# A nanobody against Bifidobacterium CTP synthase

The target was a sequence from Bifidobacterium CTP synthase, possibly a single domain of the enzyme. The binding site comprised strand residues, an adjoining loop and a patch at the end of a helix. None of these binders was made or assayed, so all structures and outcomes are predictions.

Target sequence: MSENGGESLARAVMIEAGFEVPQLQRVFVDPRNPREWYRVDFVWAFPGGYTVVAEYDGMAKYVNPTMTGRRTIQAVVNQQSERERKLYAWGVSKIVRIGYDDVVRRQPLIDKLDDAGIPRGV

Starting nanobody: QVQLQESGGGLVQAGGSLRLSCAASGITISISLMAWYRQTPGKQRERIAIIDTIGRISYVDSVKGRFTISRDDAKNTMYLQMNSLIPEDTAVYYCNLGDYSGSSADEFWGRGTQVTVSS

Here is the predicted structure of the unmutated complex.
């Protein structure tokens, strides 16, 4: 399943399960350095500052072109860890990682969003 | 084609209020990073208030509680309400927009508006 297909199916599960509609494809920017930023798939920003990010296969979400070219597997893993550390530092409260099985099986994704505190209607 | 136009600056006595406006054209501000900067002669430009791309607001300590940033999506205009002004607020105020809709970040600046606070 492609990244775009996985994102679309994840969104469909969220809608069908009645979760609050996220903001899509929004960016978080380093407040001290606006040249550092990451685009994320889904964002819920709640009153009081609680902010949840969800990403389908987060290893593909680099939007800073200075990190292009050939890389080792360890370098890709280190970049994901740094990405998440920065997102937390930039005011994200919780990061939900959405995998292929979460989307195909549906209930694991629902459970993850429930655990993150995303409201559902009815 | 993106243009930012500040207005609302001027001379005001200490303790007074001003509201700055930044009208944007050629870009949608509701999904952009919008900020106010100010600069006094001989100093570096300082970012004092931000609305980020998801709508979160932050201020530097020196203006927190006195200044309020807001935006009107229907008018595509950002505002800075400045209350309890002090002479140290005297500066040129700049509107700044960060556009992150593409694969790279683009930055735009207004020409600035002078705010002068007399004691």
């Amino acid at each position: 399943m492609s990244e775009n297909g996985g994102e679309s199916l994840a969104r469909a599960v969220m809608i069908e399960a009645g979760f609050e509609v996220p903001q899509l494809q929004r960016v978080f920017v380093d407040p001290r350095n606006p040249r550092e930023w990451y685009r994320v798939d889904f964002v819920w920003a709640f009153p009081g500052g609680y902010t949840v990010v969800a990403e389908y296969d987060g290893m593909a979400k680099y939007v800073n072109p200075t990190m292009t070219g050939r890389r080792t597997i360890q370098a890709v893993v280190n970049q994901q860890s740094e990405r998440e550390r920065k997102l937390y530092a930039w005011g994200v409260s919780k990061i939900v990682r959405i995998g292929y099985d979460d989307v195909v099986r549906r209930q694991p994704l629902i459970d993850k969003l429930d655990d993150a505190g995303i409201p559902r209607g009815v | 084609q993106v243009q930012l136009q500040e207005s609302g600056g001027g001379l005001v006595q200490a303790g007074g209020s001003l509201r700055l406006s930044c009208a944007a054209s050629g870009i949608t501000i509701s999904i952009s990073l919008m900020a106010w900067y100010r600069q006094t002669p001989g100093k570096q430009r300082e970012r004092i208030a931000i609305i980020d791309t998801i709508g979160r607001i932050s201020y530097v300590d020196s203006v927190k509680g006195r200044f309020t940033i807001s935006r009107d999506d229907a008018k595509n205009t950002m505002y800075l309400q400045m209350n309890s002004l002090i002479p140290e607020d005297t500066a040129v105020y700049y509107c700044n927009l960060g556009d992150y809709s593409g694969s790279s970040a683009d930055e735009f600046w207004g020409r600035g508006t002078q705010v002068t606070v007399s004691s």

Numbering runs sequentially along each chain rather than following an antibody scheme. Mutations always refer to the binder, and the parent sequence means the best design at the start of a round.

Initially, binder L33 in CDR1 rested on target V29, and framework R47 hydrogen-bonded to the backbone of target P31. CDR2 contacted the target's strands and its W90–G91 patch, while CDR3 reached target W37 and R39.

## CDR1 and CDR3 at the target's strands and loop

In round 1, introducing S30N and I31L produced a predicted gain in binding. Binder N30 formed a backbone hydrogen bond with target R26, and L31 packed against that arginine, which I31 had only grazed. Arginine's long aliphatic stem can accommodate a hydrophobic neighbor, although either mutation could explain the gain. Both were carried forward.

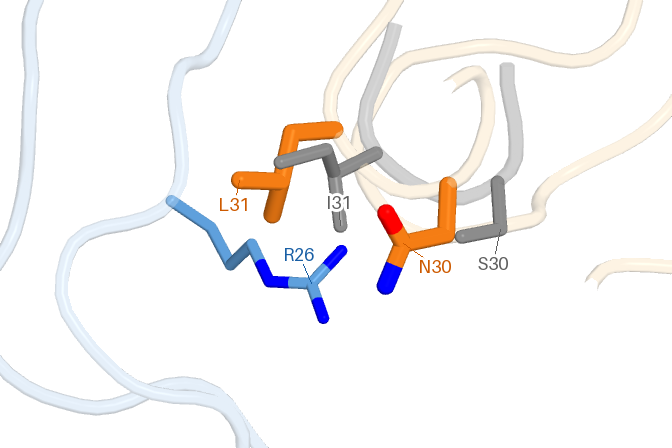
I31L and S30N near target R26, with old side chains in gray, new ones in orange and target residues in blue. Here and below, any dashes link polar atoms that lie close in one sampled model; the text goes by what most predictions agree on, which may be fewer bonds.

In round 2, predicted binding strength for the L31A and Y100G variant was far lower than for the parent sequence. No reliable pose emerged. In the parent, Y100 in CDR3 lay against target V27, V29 and W37, hydrogen-bonded to the backbone of P34 and made a backbone hydrogen bond with R39. Removing its ring while trimming L31 probably sacrificed too much packing, and the pair was discarded.

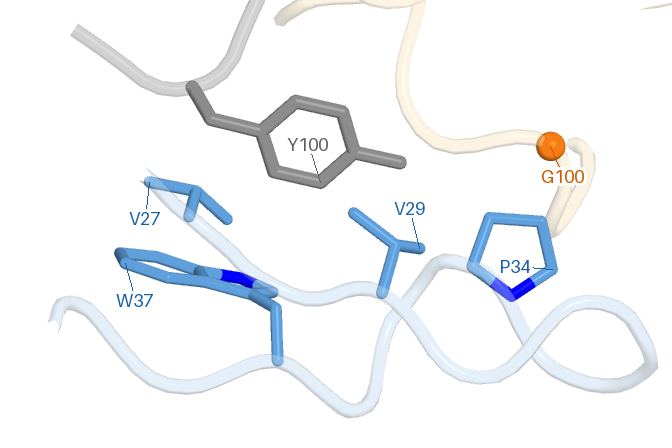
Y100G overlaid on the parent's pose, with target V27, V29, P34 and W37.

In round 3, taking on G98W, S103D and A105P was expected to enhance engagement with the target. Where glycine had made no stable contact, binder W98 packed against target P34 and R35. Binder P105 settled against target R35 and W37, improving on alanine's glancing contacts, while position 103 still only brushed W37. The added rings plausibly helped by covering the target loop. All three mutations joined the parent sequence.

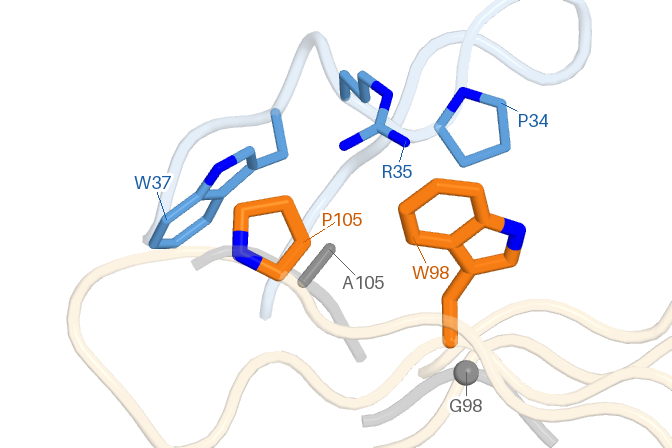
A105P and G98W beside target P34, R35 and W37.

## CDR1 and CDR2 from target R26 to the helix end

In round 4, L33F and T53D weakened the predicted association relative to the parent sequence. Binder F33 contacted target V27, F28 and V29 but gave up leucine's contact with P34. Binder D53 kept the hydrogen bond to the target V27 backbone and added a salt bridge with R26. Lost loop contact or the cost of desolvating aspartate may have outweighed these additions. Neither mutation was kept.

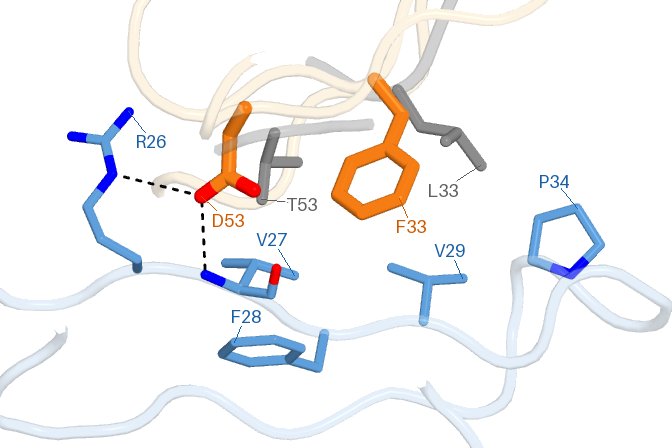
T53D and L33F with target R26, V27, F28, V29 and P34.

With L33W and D52E in round 5, the binder ended up with better predicted binding. Its W33 touched target V29 and P34, as leucine had, perhaps covering them more fully with its broad indole. Position 52 made no lasting contact before or after. Nearby, binder I54 gained a backbone hydrogen bond with target Q23, while T53 lost its packing against V27. Both mutations were retained.

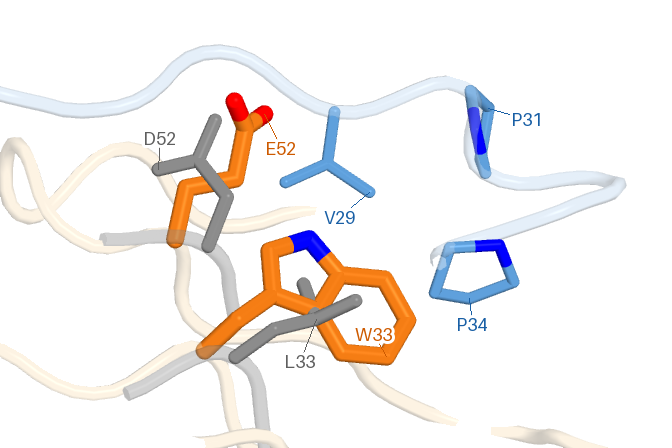
L33W and D52E near target V29, P31 and P34.

In round 6, introducing L31F, R56G and D103G produced a large predicted loss in binding. Binder F31 still lay against target R26, and G103 still skimmed W37. The clearest change was at binder R56, whose hydrogen bonds to the backbone of target W90 and G91 vanished. Arginine suits the exposed carbonyls typical of a helix end, making its removal the likeliest cause. The parent sequence stood.

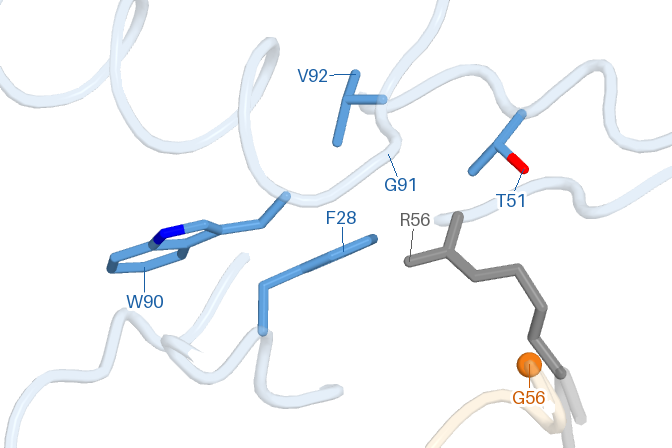
R56G with target F28, T51, W90, G91 and V92.

In round 7, computed binding strength for the I54L and D103S variant seemed lower than for the parent sequence. Binder L54 preserved packing against target R26 and F28 but lost the backbone hydrogen bond with Q23. Position 103 remained peripheral, although binder P105 lost contact with target R35. Isoleucine's branching may have fitted the strands better, but the mutations were not separated, and both were dropped.

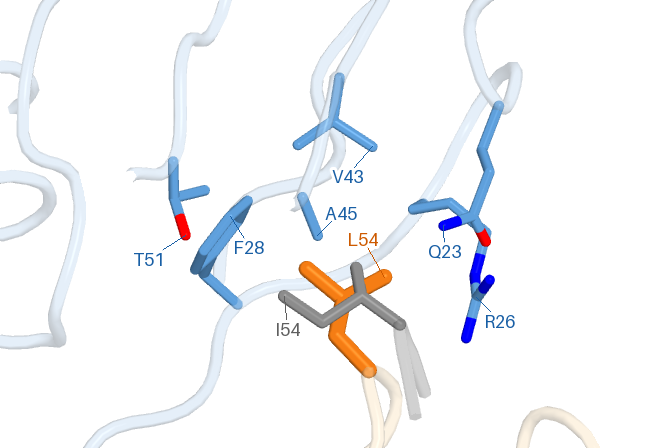
I54L among target Q23, R26, F28, V43, A45 and T51.

## The aromatic residues around target P34

In round 8, adopting I54G, W98A and Y100F was expected to impair engagement severely. The variant had no dependable pose. It lacked the binder side chains that had covered target R26 and F28 and the P34–R35 loop, as well as the tyrosine hydroxyl. Any of these losses could have mattered, and the variant was set aside.

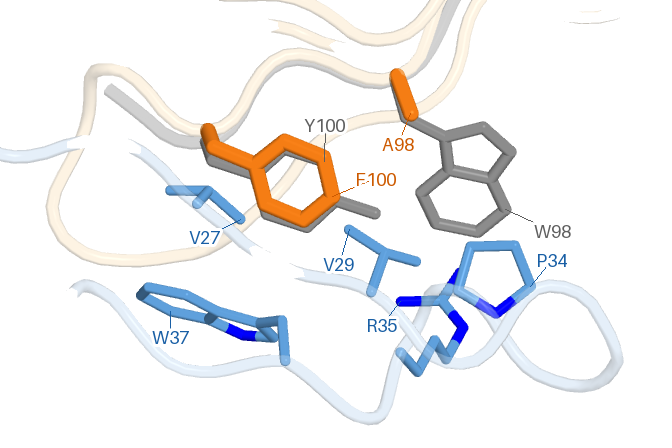
Y100F and W98A overlaid on the parent's pose, with target V27, V29, P34, R35 and W37.

In round 9, Y100F and D103G greatly weakened the predicted association. Binder F100 retained the packing against target V27, V29 and W37 and the backbone hydrogen bond with R39, but lost the bond to the P34 backbone. That pointed to the missing hydroxyl, although glycine at 103 might also have loosened CDR3. Neither mutation was adopted.

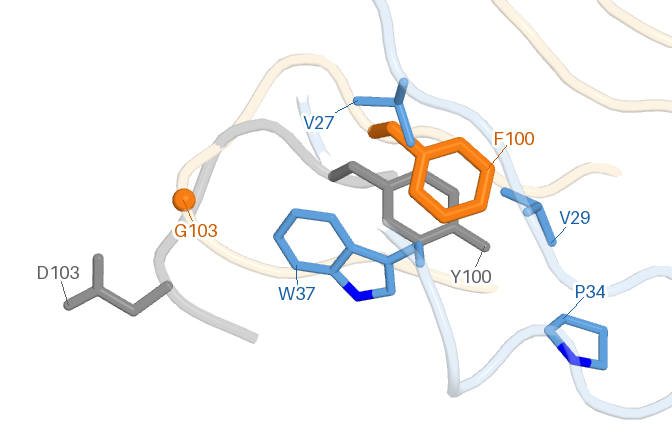
Y100F and D103G near target V27, V29, P34 and W37.

With W33L and W98Y in round 10, the binder ended up with worse predicted binding. Its L33 held target V29 but no longer reached P34, and Y98 touched P34 but not R35. The smaller side chains apparently covered less of the loop, so the tryptophans stayed.

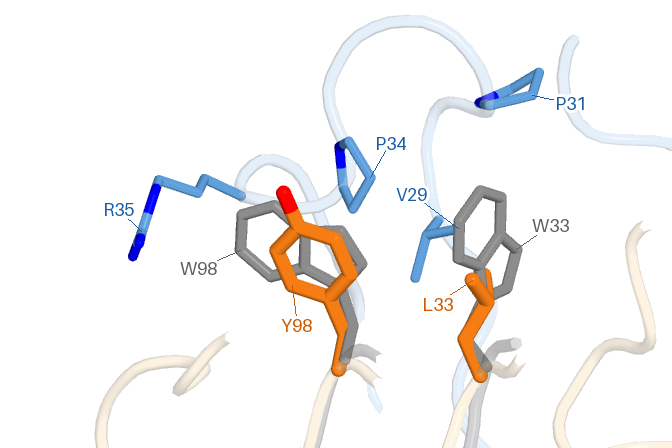
W33L and W98Y with target V29, P31, P34 and R35.

In round 11, introducing M34L and W98Y produced a predicted loss in binding. Here binder Y98 contacted target P34 and R35, just as tryptophan had, and binder position 34 had no persistent target contact either way. The contacts did not explain the loss, though a smaller ring or altered packing within the nanobody might. The parent sequence was unchanged.

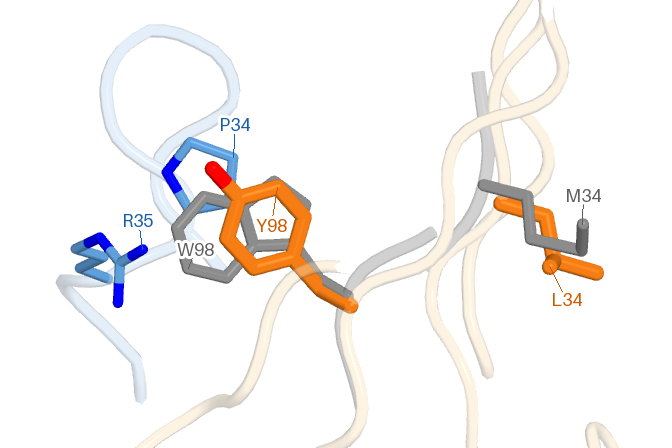
W98Y and M34L, shown with target P34 and R35.

## The flanks of the site and its central strand

In round 12, predicted binding strength for the R56S and G102A variant was far below that of the parent sequence. Binder S56 lost arginine's contacts with target W90 and G91, presumably being too short. Binder A102 still brushed target W37 but no longer R39. Added backbone hydrogen bonds from binder N30 and T53 to target R26 evidently did not compensate, and the variant was rejected.

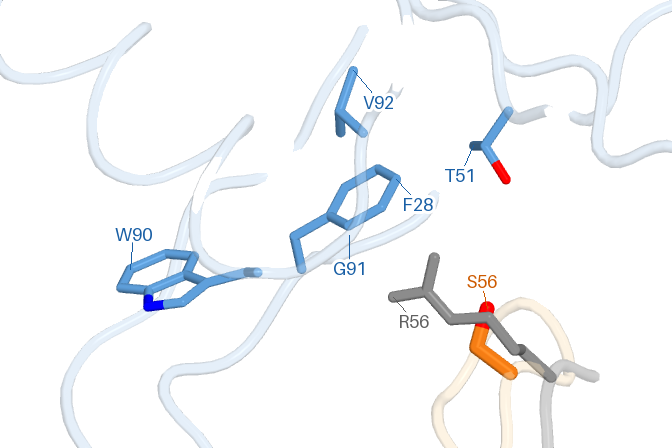
R56S with target F28, T51, W90, G91 and V92.

In round 13, taking on L31F and G102A was expected to leave engagement roughly preserved. Binder F31 packed against target R26 as leucine had, and A102 stayed marginal, though P105 lost contact with target R35. The parent sequence was kept. Unless their effects canceled, both mutations were tolerated, which further implicated the removal of binder R56 in rounds 6 and 12.

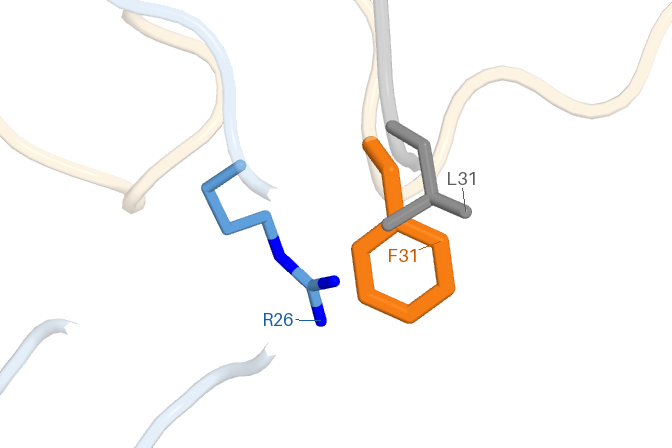
L31F beside target R26.

In round 14, T53P and I54R sharply weakened the modelled association, and the pose shifted. Binder P53 touched target V29 but lost threonine's hydrogen bond to the V27 backbone. Binder R54 hydrogen-bonded to target Q23, yet left F28 and brought its positive charge close to R26. Binder R56 also lost its bond to target W90. Charge repulsion and proline's inability to donate a hydrogen bond were both plausible causes, and the pair was dropped.

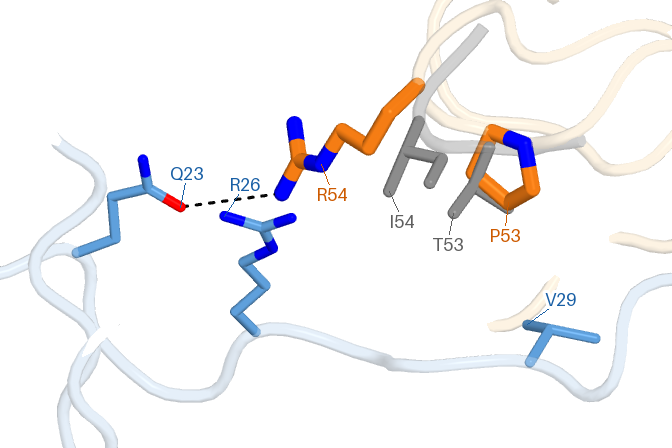
I54R and T53P with target Q23, R26 and V29, the parent binder overlaid on the new pose.

With W98M and Y100L in round 15, the binder ended up with far worse predicted binding and no convincing pose. The replacements were hydrophobic but lacked the flat rings that had covered target V27, V29, P34, R35 and W37. Hydrophobicity alone seemed insufficient, and the aromatics remained.

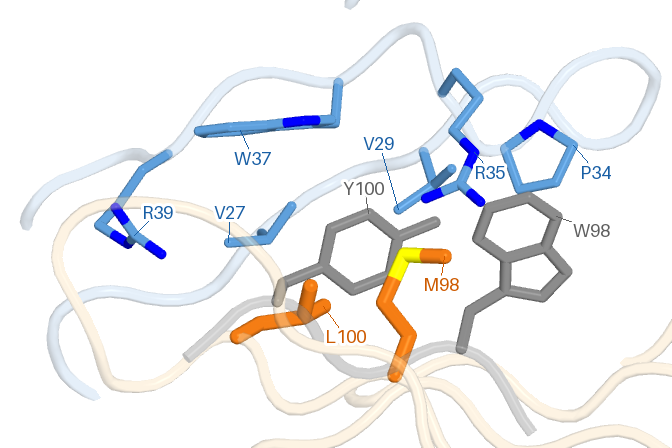
Y100L and W98M with target V27, V29, P34, R35, W37 and R39.

In round 16, introducing Y100D and S101N produced a large predicted loss in binding, with no trustworthy pose. Binder S101 had only skirted target R39, so the likelier problem was replacing tyrosine with a short, charged side chain at a hydrophobic patch. Neither mutation was carried forward.

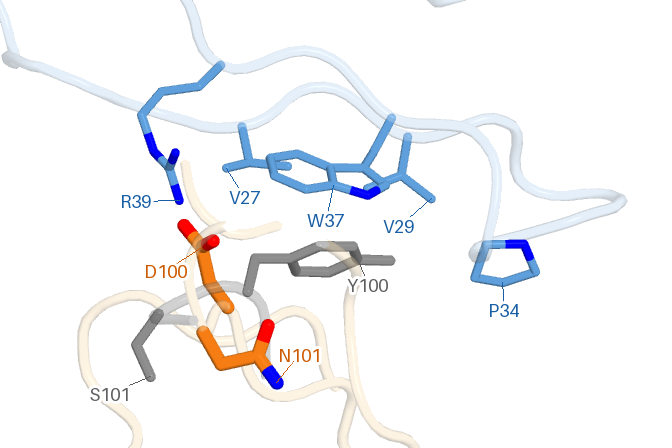
Y100D and S101N overlaid on the parent's pose, with target V27, V29, P34, W37 and R39.

In round 17, computed binding strength for the I54G and Y100F variant was far lower than for the parent sequence. As in round 8, no credible pose appeared, even though binder W98 was now intact. Since Y100F had allowed a pose in round 9, losing binder I54's packing against target R26 and F28 probably added to the damage. The parent sequence stood.

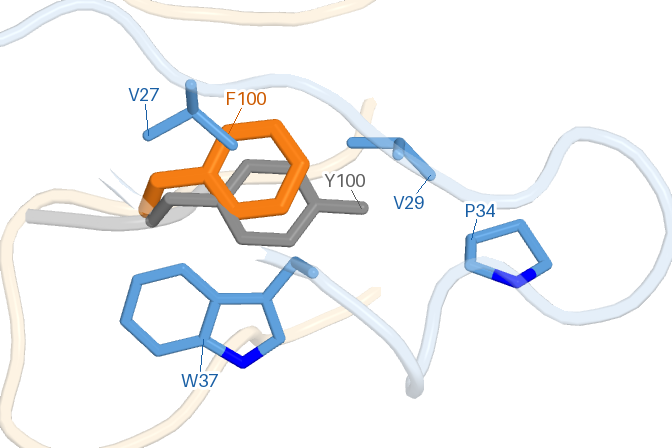
Y100F overlaid on the parent's pose, with target V27, V29, P34 and W37.

## The whole interface

The best design came from round 5 and carried S30N, I31L, L33W, D52E, G98W, S103D and A105P. It was predicted to bind far better than the starting nanobody, with moderate confidence in the modelled interface.

Final nanobody: QVQLQESGGGLVQAGGSLRLSCAASGITINLSWMAWYRQTPGKQRERIAIIETIGRISYVDSVKGRFTISRDDAKNTMYLQMNSLIPEDTAVYYCNLWDYSGDSPDEFWGRGTQVTVSS

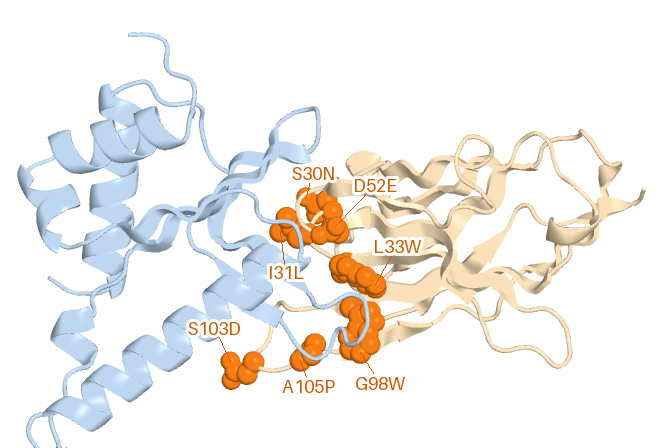
The final complex, with the target in pale blue, the binder in pale orange and side chains that differ from the start as orange spheres.

The predictions favored tyrosine at binder position 100, its ring against target V27, V29 and W37 and its hydroxyl available to the P34 backbone. They also favored covering the target's P34–R35 loop with binder W33 and W98, with P105 alongside. At binder position 56 they favored arginine, long enough to reach the backbone of target W90 and G91.

Near target R26, the models preferred isoleucine at binder position 54, a hydrogen-bonding threonine at 53, and leucine or phenylalanine at 31. They disfavored variants that replaced binder Y100, shortened R56, shrank the tryptophans or put arginine beside target R26. Because every round combined mutations, these preferences for individual positions remain inferences.